User: The target is an acyl carrier protein from Bacteroidota.

Target sequence: MTKEEVIKKVDAFLIDEFEIEADQIKPDANFKDDLEIESLDFVDIVVIIEREFGFKVKGEEMTHIRQLSDLYDYIEEQVKVHS

Starting antibody Fv: VH: EVQLVESGGGLVQPGGSLRLSCAASGFFLRYVSINWVRQAPGKGLEWVGEIRGKRKKFTTHYAESVKGRFTISRDDSKNSLYLQMNSLKTEDTAVYYCARRSVPAGYYVPVSTYLGPWGQGTTVTVSS VL: DIVMTQTPLSLSVTPGQPASISCKSSQSVLHSSGINALNWVLQKPGQSPQRLIYEASNRFSGVPDRFSGSGSGTDFTLKISRVEAEDVGVYYCMQGLTLITFGQGTKLEIK

Folding the sequences together gives this model.
Amino acid sequence: MTKEEVIKKVDAFLIDEFEIEADQIKPDANFKDDLEIESLDFVDIVVIIEREFGFKVKGEEMTHIRQLSDLYDYIEEQVKVHS
Amino acid sequence: EVQLVESGGGLVQPGGSLRLSCAASGFFLRYVSINWVRQAPGKGLEWVGEIRGKRKKFTTHYAESVKGRFTISRDDSKNSLYLQMNSLKTEDTAVYYCARRSVPAGYYVPVSTYLGPWGQGTTVTVSS
Amino acid sequence: DIVMTQTPLSLSVTPGQPASISCKSSQSVLHSSGINALNWVLQKPGQSPQRLIYEASNRFSGVPDRFSGSGSGTDFTLKISRVEAEDVGVYYCMQGLTLITFGQGTKLEIK
Repeated sequence: MTKEEVIKKVDAFLIDEFEIEADQIKPDANFKDDLEIESLDFVDIVVIIEREFGFKVKGEEMTHIRQLSDLYDYIEEQVKVHS
Repeated sequence: EVQLVESGGGLVQPGGSLRLSCAASGFFLRYVSINWVRQAPGKGLEWVGEIRGKRKKFTTHYAESVKGRFTISRDDSKNSLYLQMNSLKTEDTAVYYCARRSVPAGYYVPVSTYLGPWGQGTTVTVSS
Repeated sequence: DIVMTQTPLSLSVTPGQPASISCKSSQSVLHSSGINALNWVLQKPGQSPQRLIYEASNRFSGVPDRFSGSGSGTDFTLKISRVEAEDVGVYYCMQGLTLITFGQGTKLEIK
């Protein structure tokens, strides 16, 4: 799965399942400050990630995810490792 | 995978109360708009009300025909919505559907303007 | 409230022939983004409603290409190029610009 495919899938579920506006979706968008995604919401995002990409997320691996590009990079790495 | 299932319909006398449930699976209700739509026997579809998702502060809106009598609430722990119907009238007799207000696929900025998926409906009969 | 008016309310069509349903809104349903907040919904006999057309002219996945939508602002049309037996049901237009309102429905029957 390419970086571009990861980005497309992530952006799609943020818009569809969390009603995030497409014009707010930028690589440097901060989850809390820009996207209004709080810690409890991020738990729900993790559920969707595991569904869409087929790997289990470890909580300690998510502590450094603060902006959207961090999430894209994390998922791309995990897909490579678990493929 | 995405499903909505209504329940709680039944027979009730005018002036009575009834509580309908809408259970969701395959998505999280707290982030999206869910609508109640009803259909009286032999009649068309009538929008009843909505509850918006977290980004819209869970605001509710109701059709004038039910305002003050019906209340939409949610239970995120059960991924479920409720329609509390009070002071029921014979004209409230209908099949009640819950339906998700959705955005078309992709990451465009489309207007969130259509309903689907729909549940299978639950029947409410208000009769003496 | 935006009132949605459908014509005709009933339509009887020979299989293989075209059908056309009109939907008019009391106010424009054209969003400031340039998108018409106008949808078509089909309810087959004994079933819950199902999605057909969104944004006036786009088919939902799995909808046959014999269904097409057109129009803008206040005047919209749903066309079925060749009606089949499975197309029987009630067709509703629906606006989603301000809250939600449905047209009265158009019952499609086979002659």

Expert: All structures and outcomes here come from computational prediction, not from measurement.

User: Numbering each chain sequentially, does VH Tyr108→Arg weaken the hold on the target?

Expert: No, the predicted hold becomes firmer, making this the working design. The tyrosine in CDR-H3 only grazes target Ile15 and Ala22. Arginine still brushes Ala22, and VH Val103 now packs against target Ile15. That packing may help, as may a positive charge near an acidic surface.

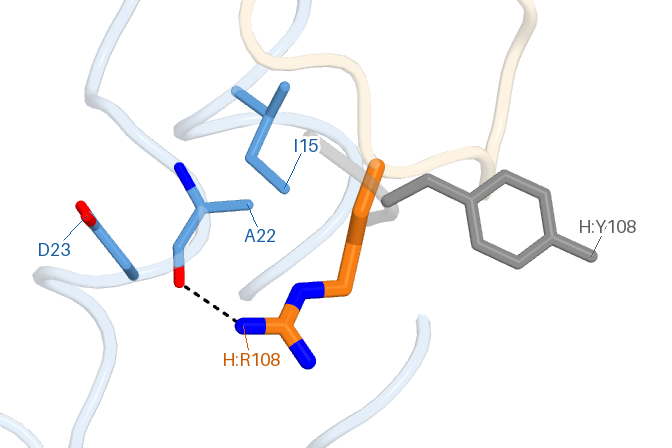
VH Tyr108→Arg near target Ile15 and Ala22, with the old side chain gray, the new one orange and target residues blue. Only one of the repeated predictions is pictured each time, with dashes for its possible hydrogen bonds; some don't hold up in repeat predictions, and the text doesn't count them.

User: True or false: VH Phe28→Lys would outperform the working design.

Expert: False, it is predicted to underperform. This CDR-H1 ring lies against target Asp44, Val47 and Ile48, whereas lysine keeps only Asp44. Losing the hydrophobic contact probably outweighs a new salt bridge from VH Arg108 to target Asp11.

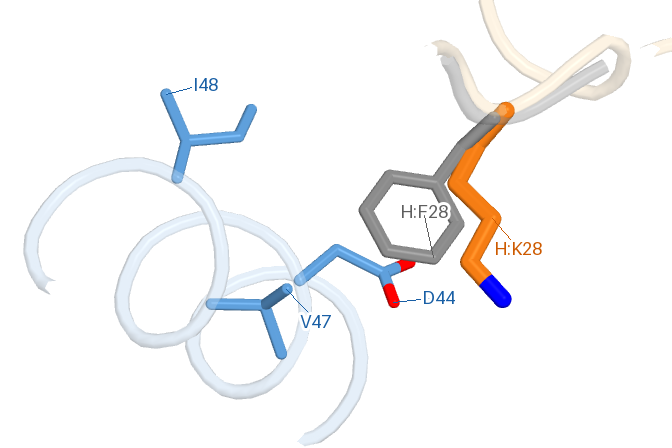
VH Phe28→Lys beside target Asp44, Val47 and Ile48.

User: Describe how a variant with VH Phe27→Tyr, Phe28→Asn and Arg108→Phe binds.

Expert: It is predicted to bind far more weakly than the working design, with no reliable pose. VH Phe27 and Arg108 only skim target Glu17 and Ala22, respectively, so removing the well-packed VH Phe28 is a plausible cause, though not an isolated one.

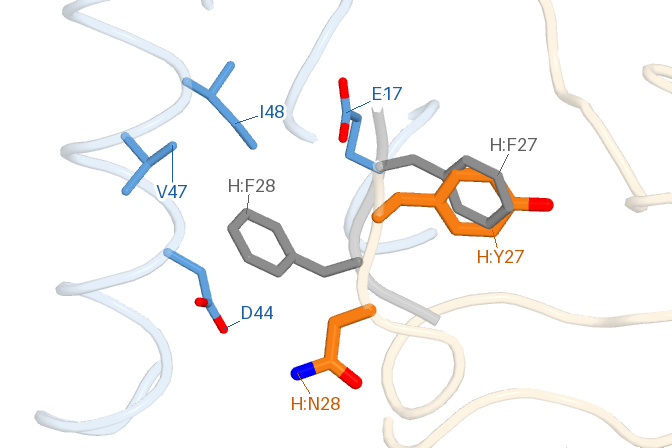
VH Phe28→Asn and Phe27→Tyr with target Glu17, Asp44, Val47 and Ile48.

User: Do VH Gly26→Lys, Tyr31→Phe and Arg100→Gly loosen the hold?

Expert: Yes, the predicted hold drops sharply. In the working design, the VH Gly26 backbone hydrogen-bonds to target Arg51, VH Tyr31 hydrogen-bonds to target Asp41 and Asp44, and VH Arg100 grips the side chain and backbone of target Asp16. The variant cannot be placed confidently, so its contacts are unknown.

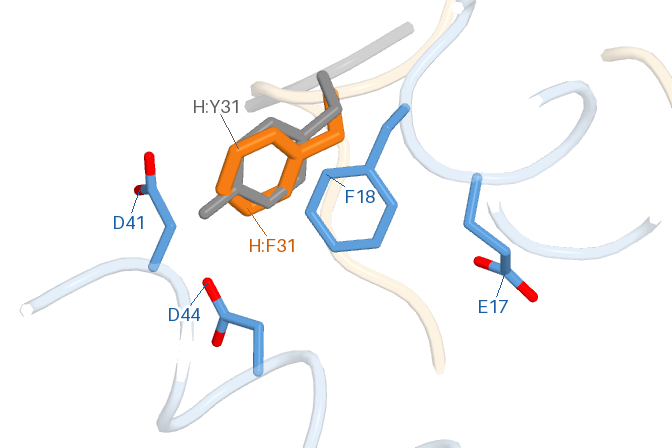
VH Tyr31→Phe among target Phe18, Asp41 and Asp44.

User: True or false: VH Arg55→Gln, Ser102→Arg and Tyr107→Ser together would beat the working design.

Expert: True, by prediction, and all three carry forward. In CDR-H2, VH Gln55 keeps arginine's contacts with target Ile20 and the Leu35 backbone, but drops the hydrogen bonds to Gln24 and the Glu19 backbone. VH Arg102 gains a salt bridge to target Asp16, while VH position 107 makes no lasting contact either way.

Elsewhere, VH Arg52 and Lys56 form salt bridges with target Glu19 and Glu21, respectively, and VH Ser33 adds a hydrogen bond to that Glu19. Better charge pairing along this acidic loop may explain the gain.

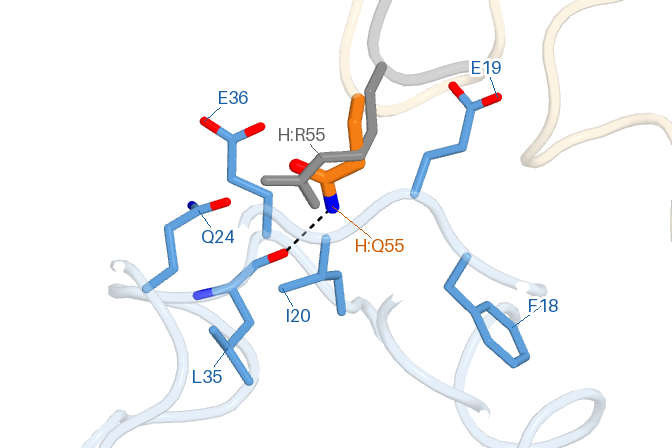
VH Arg55→Gln near target Glu19, Ile20, Gln24 and Leu35.

User: How does binding compare after VH Tyr31→Arg, Lys54→His and Arg101→His?

Expert: It is predicted to be much weaker, and no dependable pose emerges. The replacements remove the ring resting on target Phe18 and the lysine paired with target Asp41, either of which could matter. VH Arg101 has only a glancing contact with target Glu19 to lose.

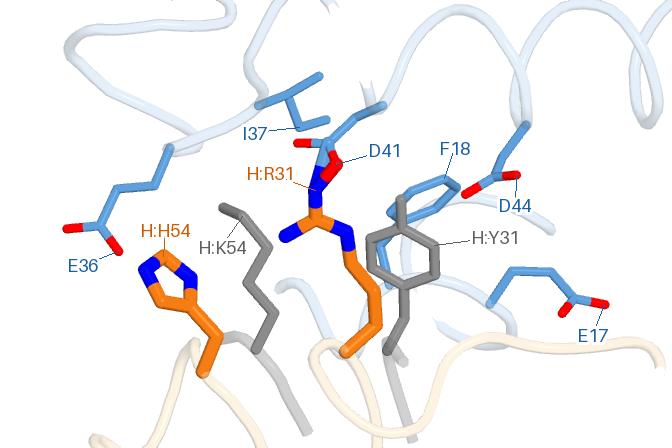
VH Tyr31→Arg and Lys54→His with target Phe18, Glu36, Asp41 and Asp44.

User: Do VH Ser33→Thr, Arg102→Ser and Val111→Pro reduce the hold?

Expert: No, the modelled hold strengthens, and this becomes the working design. VH Thr33 preserves serine's hydrogen bonds to target Glu19. VH position 102 gives up its salt bridge to target Asp16, but VH Val103 now packs against that aspartate and hydrogen-bonds to it through its own backbone. VH Pro111, like the valine, has no persistent contact, though it might stiffen CDR-H3. No single replacement can take the credit.

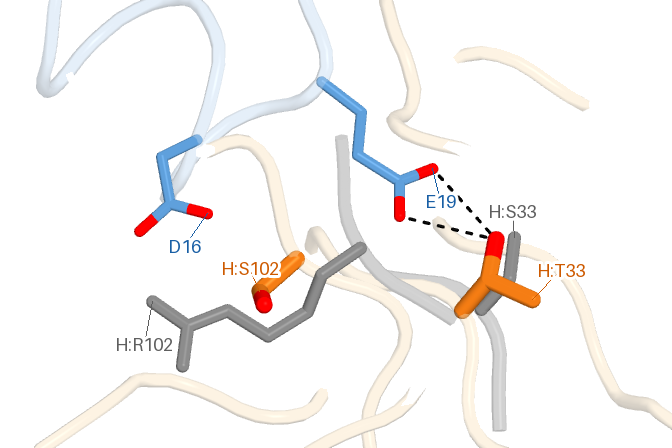
VH Ser33→Thr and Arg102→Ser with target Asp16 and Glu19.

User: True or false: VH Phe28→Asn alone would improve binding.

Expert: False, predicted binding is weaker. The small, polar asparagine hardly reaches target Asp44 and loses Val47 and Ile48. As with lysine, this suggests that the helical patch prefers a broad nonpolar partner.

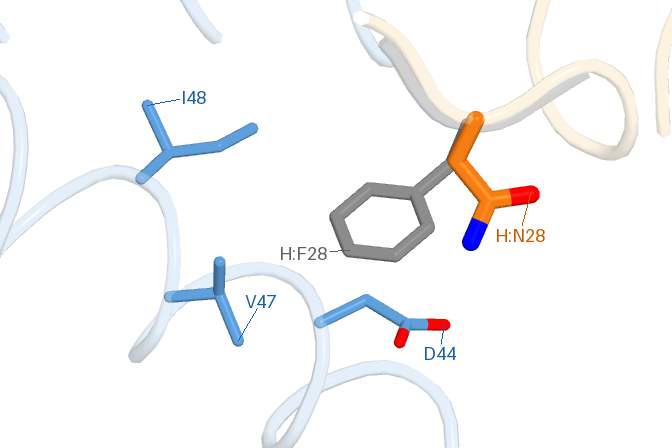
VH Phe28→Asn facing target Asp44, Val47 and Ile48.

User: Describe binding with VH Tyr31→Phe, Gln55→Tyr and Pro110→Trp.

Expert: It is computed to be far weaker, with no trustworthy pose. The hydroxyl that bonds to target Asp41 and Asp44 is gone. Bulky rings also replace the glutamine against target Ile20 and the proline grazing target Glu21, so crowding could contribute.

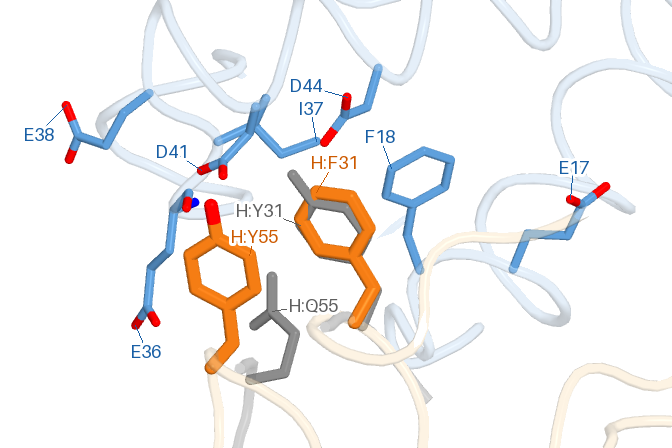
VH Tyr31→Phe and Gln55→Tyr, laid onto the earlier design's pose, near target Phe18, Glu36, Asp41 and Asp44.

User: Is the hold reduced by VH Val32→Trp, Arg52→Gly and Gln55→Tyr?

Expert: Yes, the predicted loss is large. VH Val32 sits against target Glu17 and Glu19, where tryptophan may not fit, and glycine cannot reproduce the VH Arg52 salt bridge to target Glu19. The pose is too uncertain to show whether tyrosine keeps any of the glutamine's contacts.

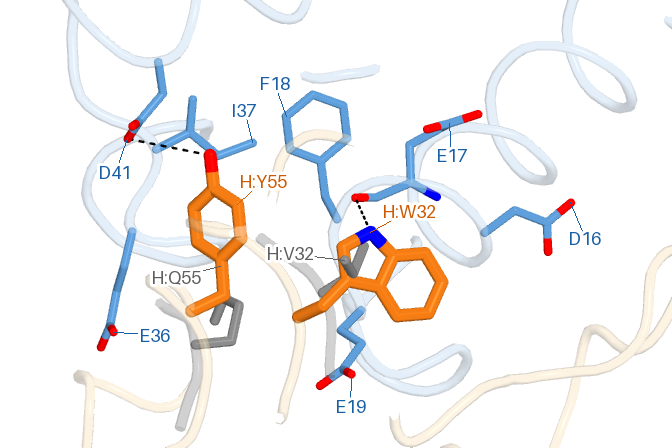
VH Gln55→Tyr and Val32→Trp around target Glu17, Phe18, Glu19 and Glu36.

User: True or false: VH Gln55→Arg, Ser102→Gln and Ser112→Pro would outperform the working design.

Expert: False, the variant is expected to underperform. VH Arg55 regains its hydrogen bond to target Gln24, VH Gln102 still only brushes target Asp16, and VH position 112 remains without steady contact. The cost may lie with neighbors: VH Lys54 loses its bond to the target Glu36 backbone, VH Lys56 its bridge to target Glu21, and VH Val103 its packing against target Asp16.

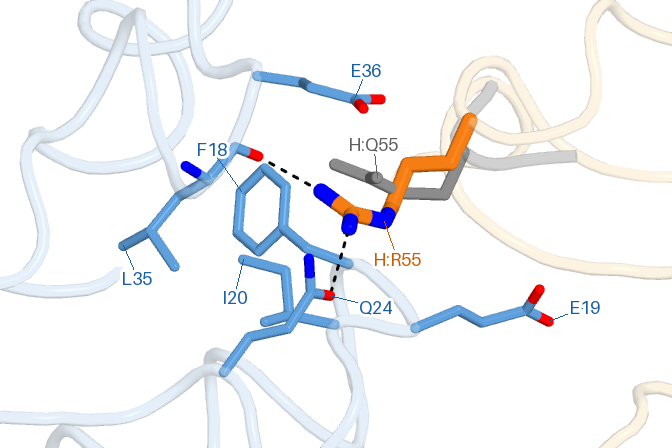
VH Gln55→Arg beside target Ile20, Gln24 and Leu35.

User: How does a variant with VH Tyr31→Phe, Lys54→Arg and Gln55→Asn compare?

Expert: Its predicted binding is much weaker. VH Phe31 still lies against target Phe18, Asp41 and Asp44, but cannot hydrogen-bond to the aspartates. VH Arg54 keeps lysine's polar contacts without its packing against target Asp41. The shorter VH Asn55 leaves target Ile20 and Leu35 for the Phe18 backbone. A new salt bridge from VH Arg30 to target Asp44 apparently cannot compensate.

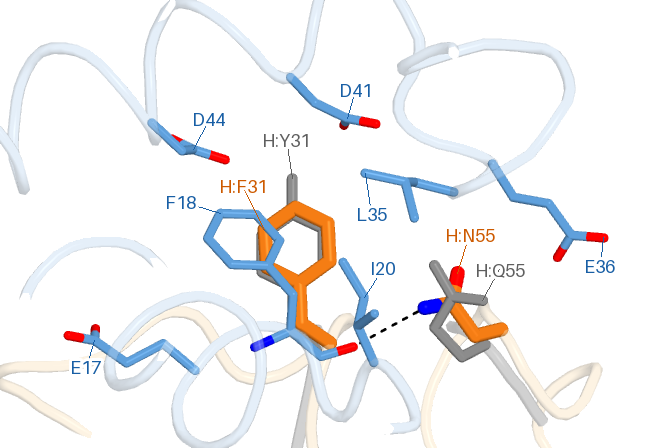
VH Tyr31→Phe and Gln55→Asn with target Phe18, Ile20, Leu35, Asp41 and Asp44.

User: Do VH Tyr31→Asp, Gln55→Tyr and Ser107→Asp weaken the hold?

Expert: Yes, the computed hold is far weaker, and the pose is unresolved. Aspartate at VH position 31 would face target Asp41 and Asp44, so repulsion is plausible. Its effect cannot be separated from replacing the glutamine against target Ile20 or the serine near target Ile15.

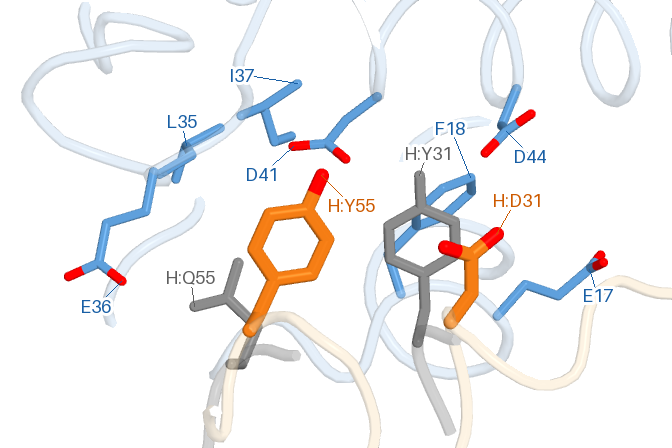
VH Gln55→Tyr and Tyr31→Asp, superimposed on the earlier design's pose, with target Leu35, Asp41 and Asp44.

User: True or false: VH Phe28→Met, Tyr31→Phe and Ser107→Thr would bind better.

Expert: False, the prediction is far worse. Methionine, although nonpolar, loses target Val47 and Ile48, and VH Phe31 packs without hydrogen bonds. Threonine skims target Ile15 as serine does. VH Arg30 gains a bridge to target Asp44, but VH Lys54 and Val103 lose their hydrogen bonds to target Glu36 and Asp16, respectively.

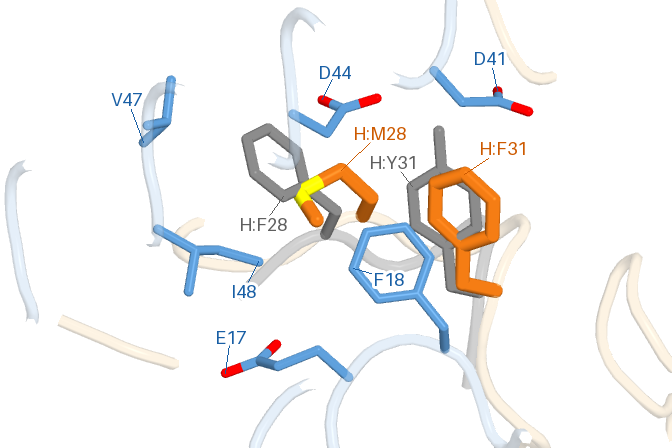
VH Tyr31→Phe and Phe28→Met along target Asp41, Asp44, Val47 and Ile48.

User: Describe binding after VH Phe28→Lys, Arg52→Asn and Lys54→Phe.

Expert: It is modelled as far weaker. VH Lys28 forms a salt bridge with target Asp44 but abandons the hydrophobic patch. VH Asn52 and Phe54 lose the bridges to target Glu19 and Asp41, and VH Lys56 parts from target Glu21. The new charge pair seems a poor exchange for these losses.

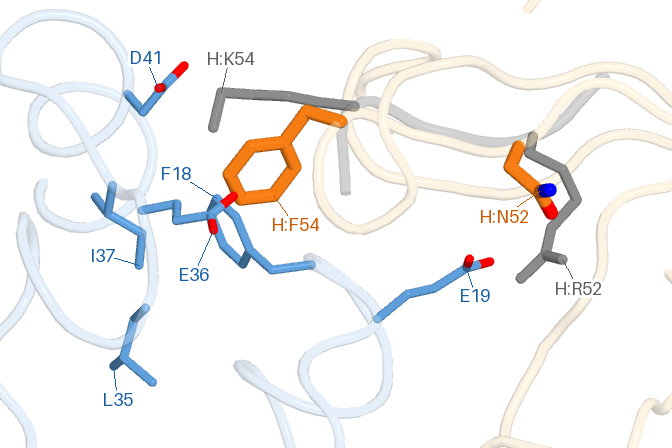
VH Lys54→Phe and Arg52→Asn near target Glu19, Glu36 and Asp41.

User: Does VH Tyr31→Phe by itself reduce the hold?

Expert: Yes, the predicted hold falls greatly, and this variant isolates the hydroxyl. The ring keeps its packing, but the hydrogen bonds to target Asp41 and Asp44 vanish. VH Lys54 also loses its bond to target Glu36 and its packing against Asp41, while VH Arg30 again pairs with target Asp44. The hydroxyl probably anchors this region, which could help explain the other variants lacking it.

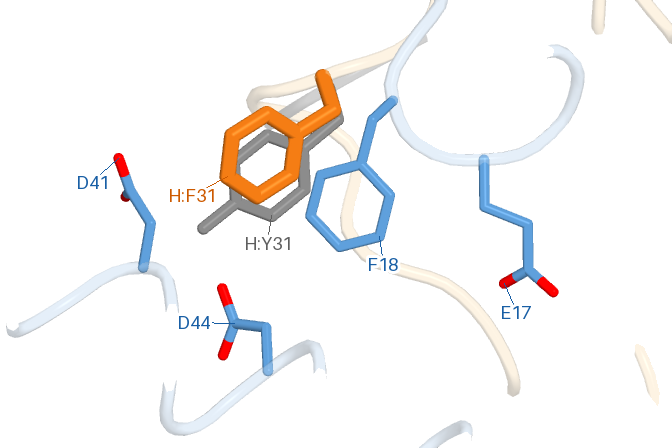
VH Tyr31→Phe beside target Glu17, Phe18, Asp41 and Asp44.

User: True or false: VH Arg30→Asn, Ser102→Arg and Ser107→Asn would surpass the working design.

Expert: False, it is predicted to fall far short. VH Asn30 loses the salt bridge to target Asp41, while VH Arg102 bridges to target Asp16 and VH Asn107 packs against target Ile15. VH Val103 loses its grip on target Asp16, and VH Lys54 its bond to target Glu36. Since VH Arg102 also appears in an improved variant, its effect may depend on context.

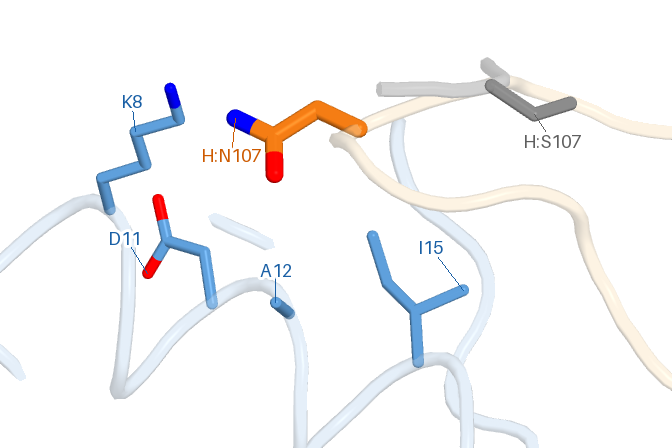
VH Ser107→Asn, with the old binder laid onto the new pose, near target Asp11, Ala12 and Ile15.

User: How does VH Val32→Tyr compare with the working design?

Expert: It is predicted to bind far more weakly. Valine fits against target Glu17 and Glu19, and the tyrosine variant has no reliable pose. As in the variant with tryptophan here, a large ring may simply lack room.

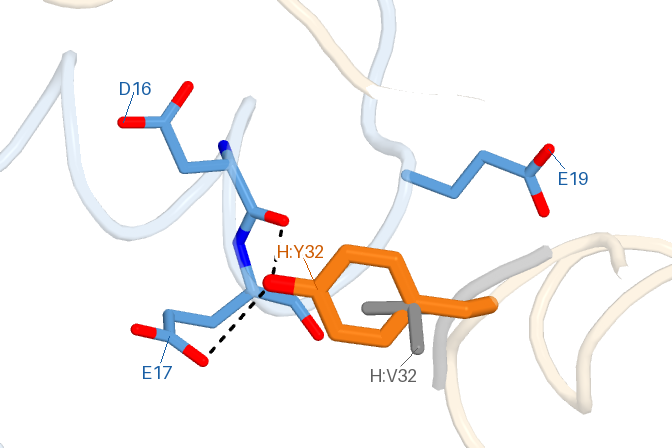
VH Val32→Tyr next to target Asp16, Glu17 and Glu19.

User: Which design is best overall?

Expert: It is the working design with VH Ser33→Thr, Arg55→Gln, Tyr107→Ser, Tyr108→Arg and Val111→Pro, and VL unchanged. Its predicted binding is far better than the starting design's, and its interface is confidently modelled.

Final sequence: VH: EVQLVESGGGLVQPGGSLRLSCAASGFFLRYVTINWVRQAPGKGLEWVGEIRGKQKKFTTHYAESVKGRFTISRDDSKNSLYLQMNSLKTEDTAVYYCARRSVPAGSRVPPSTYLGPWGQGTTVTVSS VL: DIVMTQTPLSLSVTPGQPASISCKSSQSVLHSSGINALNWVLQKPGQSPQRLIYEASNRFSGVPDRFSGSGSGTDFTLKISRVEAEDVGVYYCMQGLTLITFGQGTKLEIK

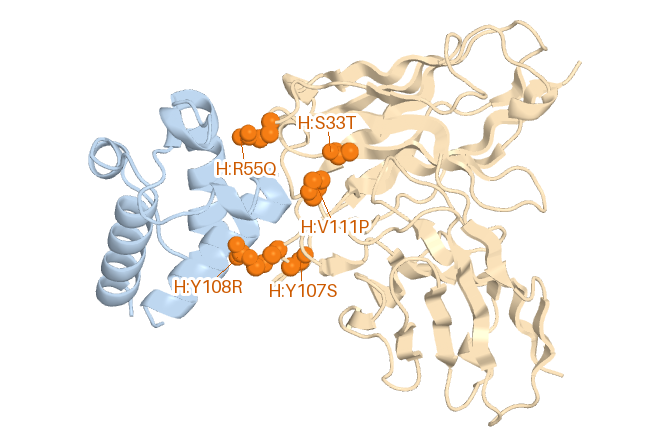
The final complex, with the target pale blue, the binder pale orange and side chains that differ from the start as orange spheres.

User: What does this target want from a binder?

Expert: The predictions favor aromatic anchors in CDR-H1: VH Phe28 against target Val47 and Ile48, and VH Tyr31 with its ring on target Phe18 and its hydroxyl serving Asp41 and Asp44. Around them, they favor positive charges meeting the target's acids: VH Arg30 and Lys54 at target Asp41, VH Arg52 at target Glu19, VH Lys56 at target Glu21, and VH Arg100 at target Asp16.

Neutral residues complete the modelled fit, with compact VH Val32 and hydrogen-bonding Thr33 at target Glu19, VH Gln55 at target Ile20 and Leu35, and VH Val103 at target Ile15 and Asp16.

The predictions most clearly disfavor removing the VH Tyr31 hydroxyl, making VH position 28 polar, or putting a large ring at VH position 32. They also lean against removing the salt bridges listed here or placing tyrosine at VH position 55, though that evidence comes only from combined replacements.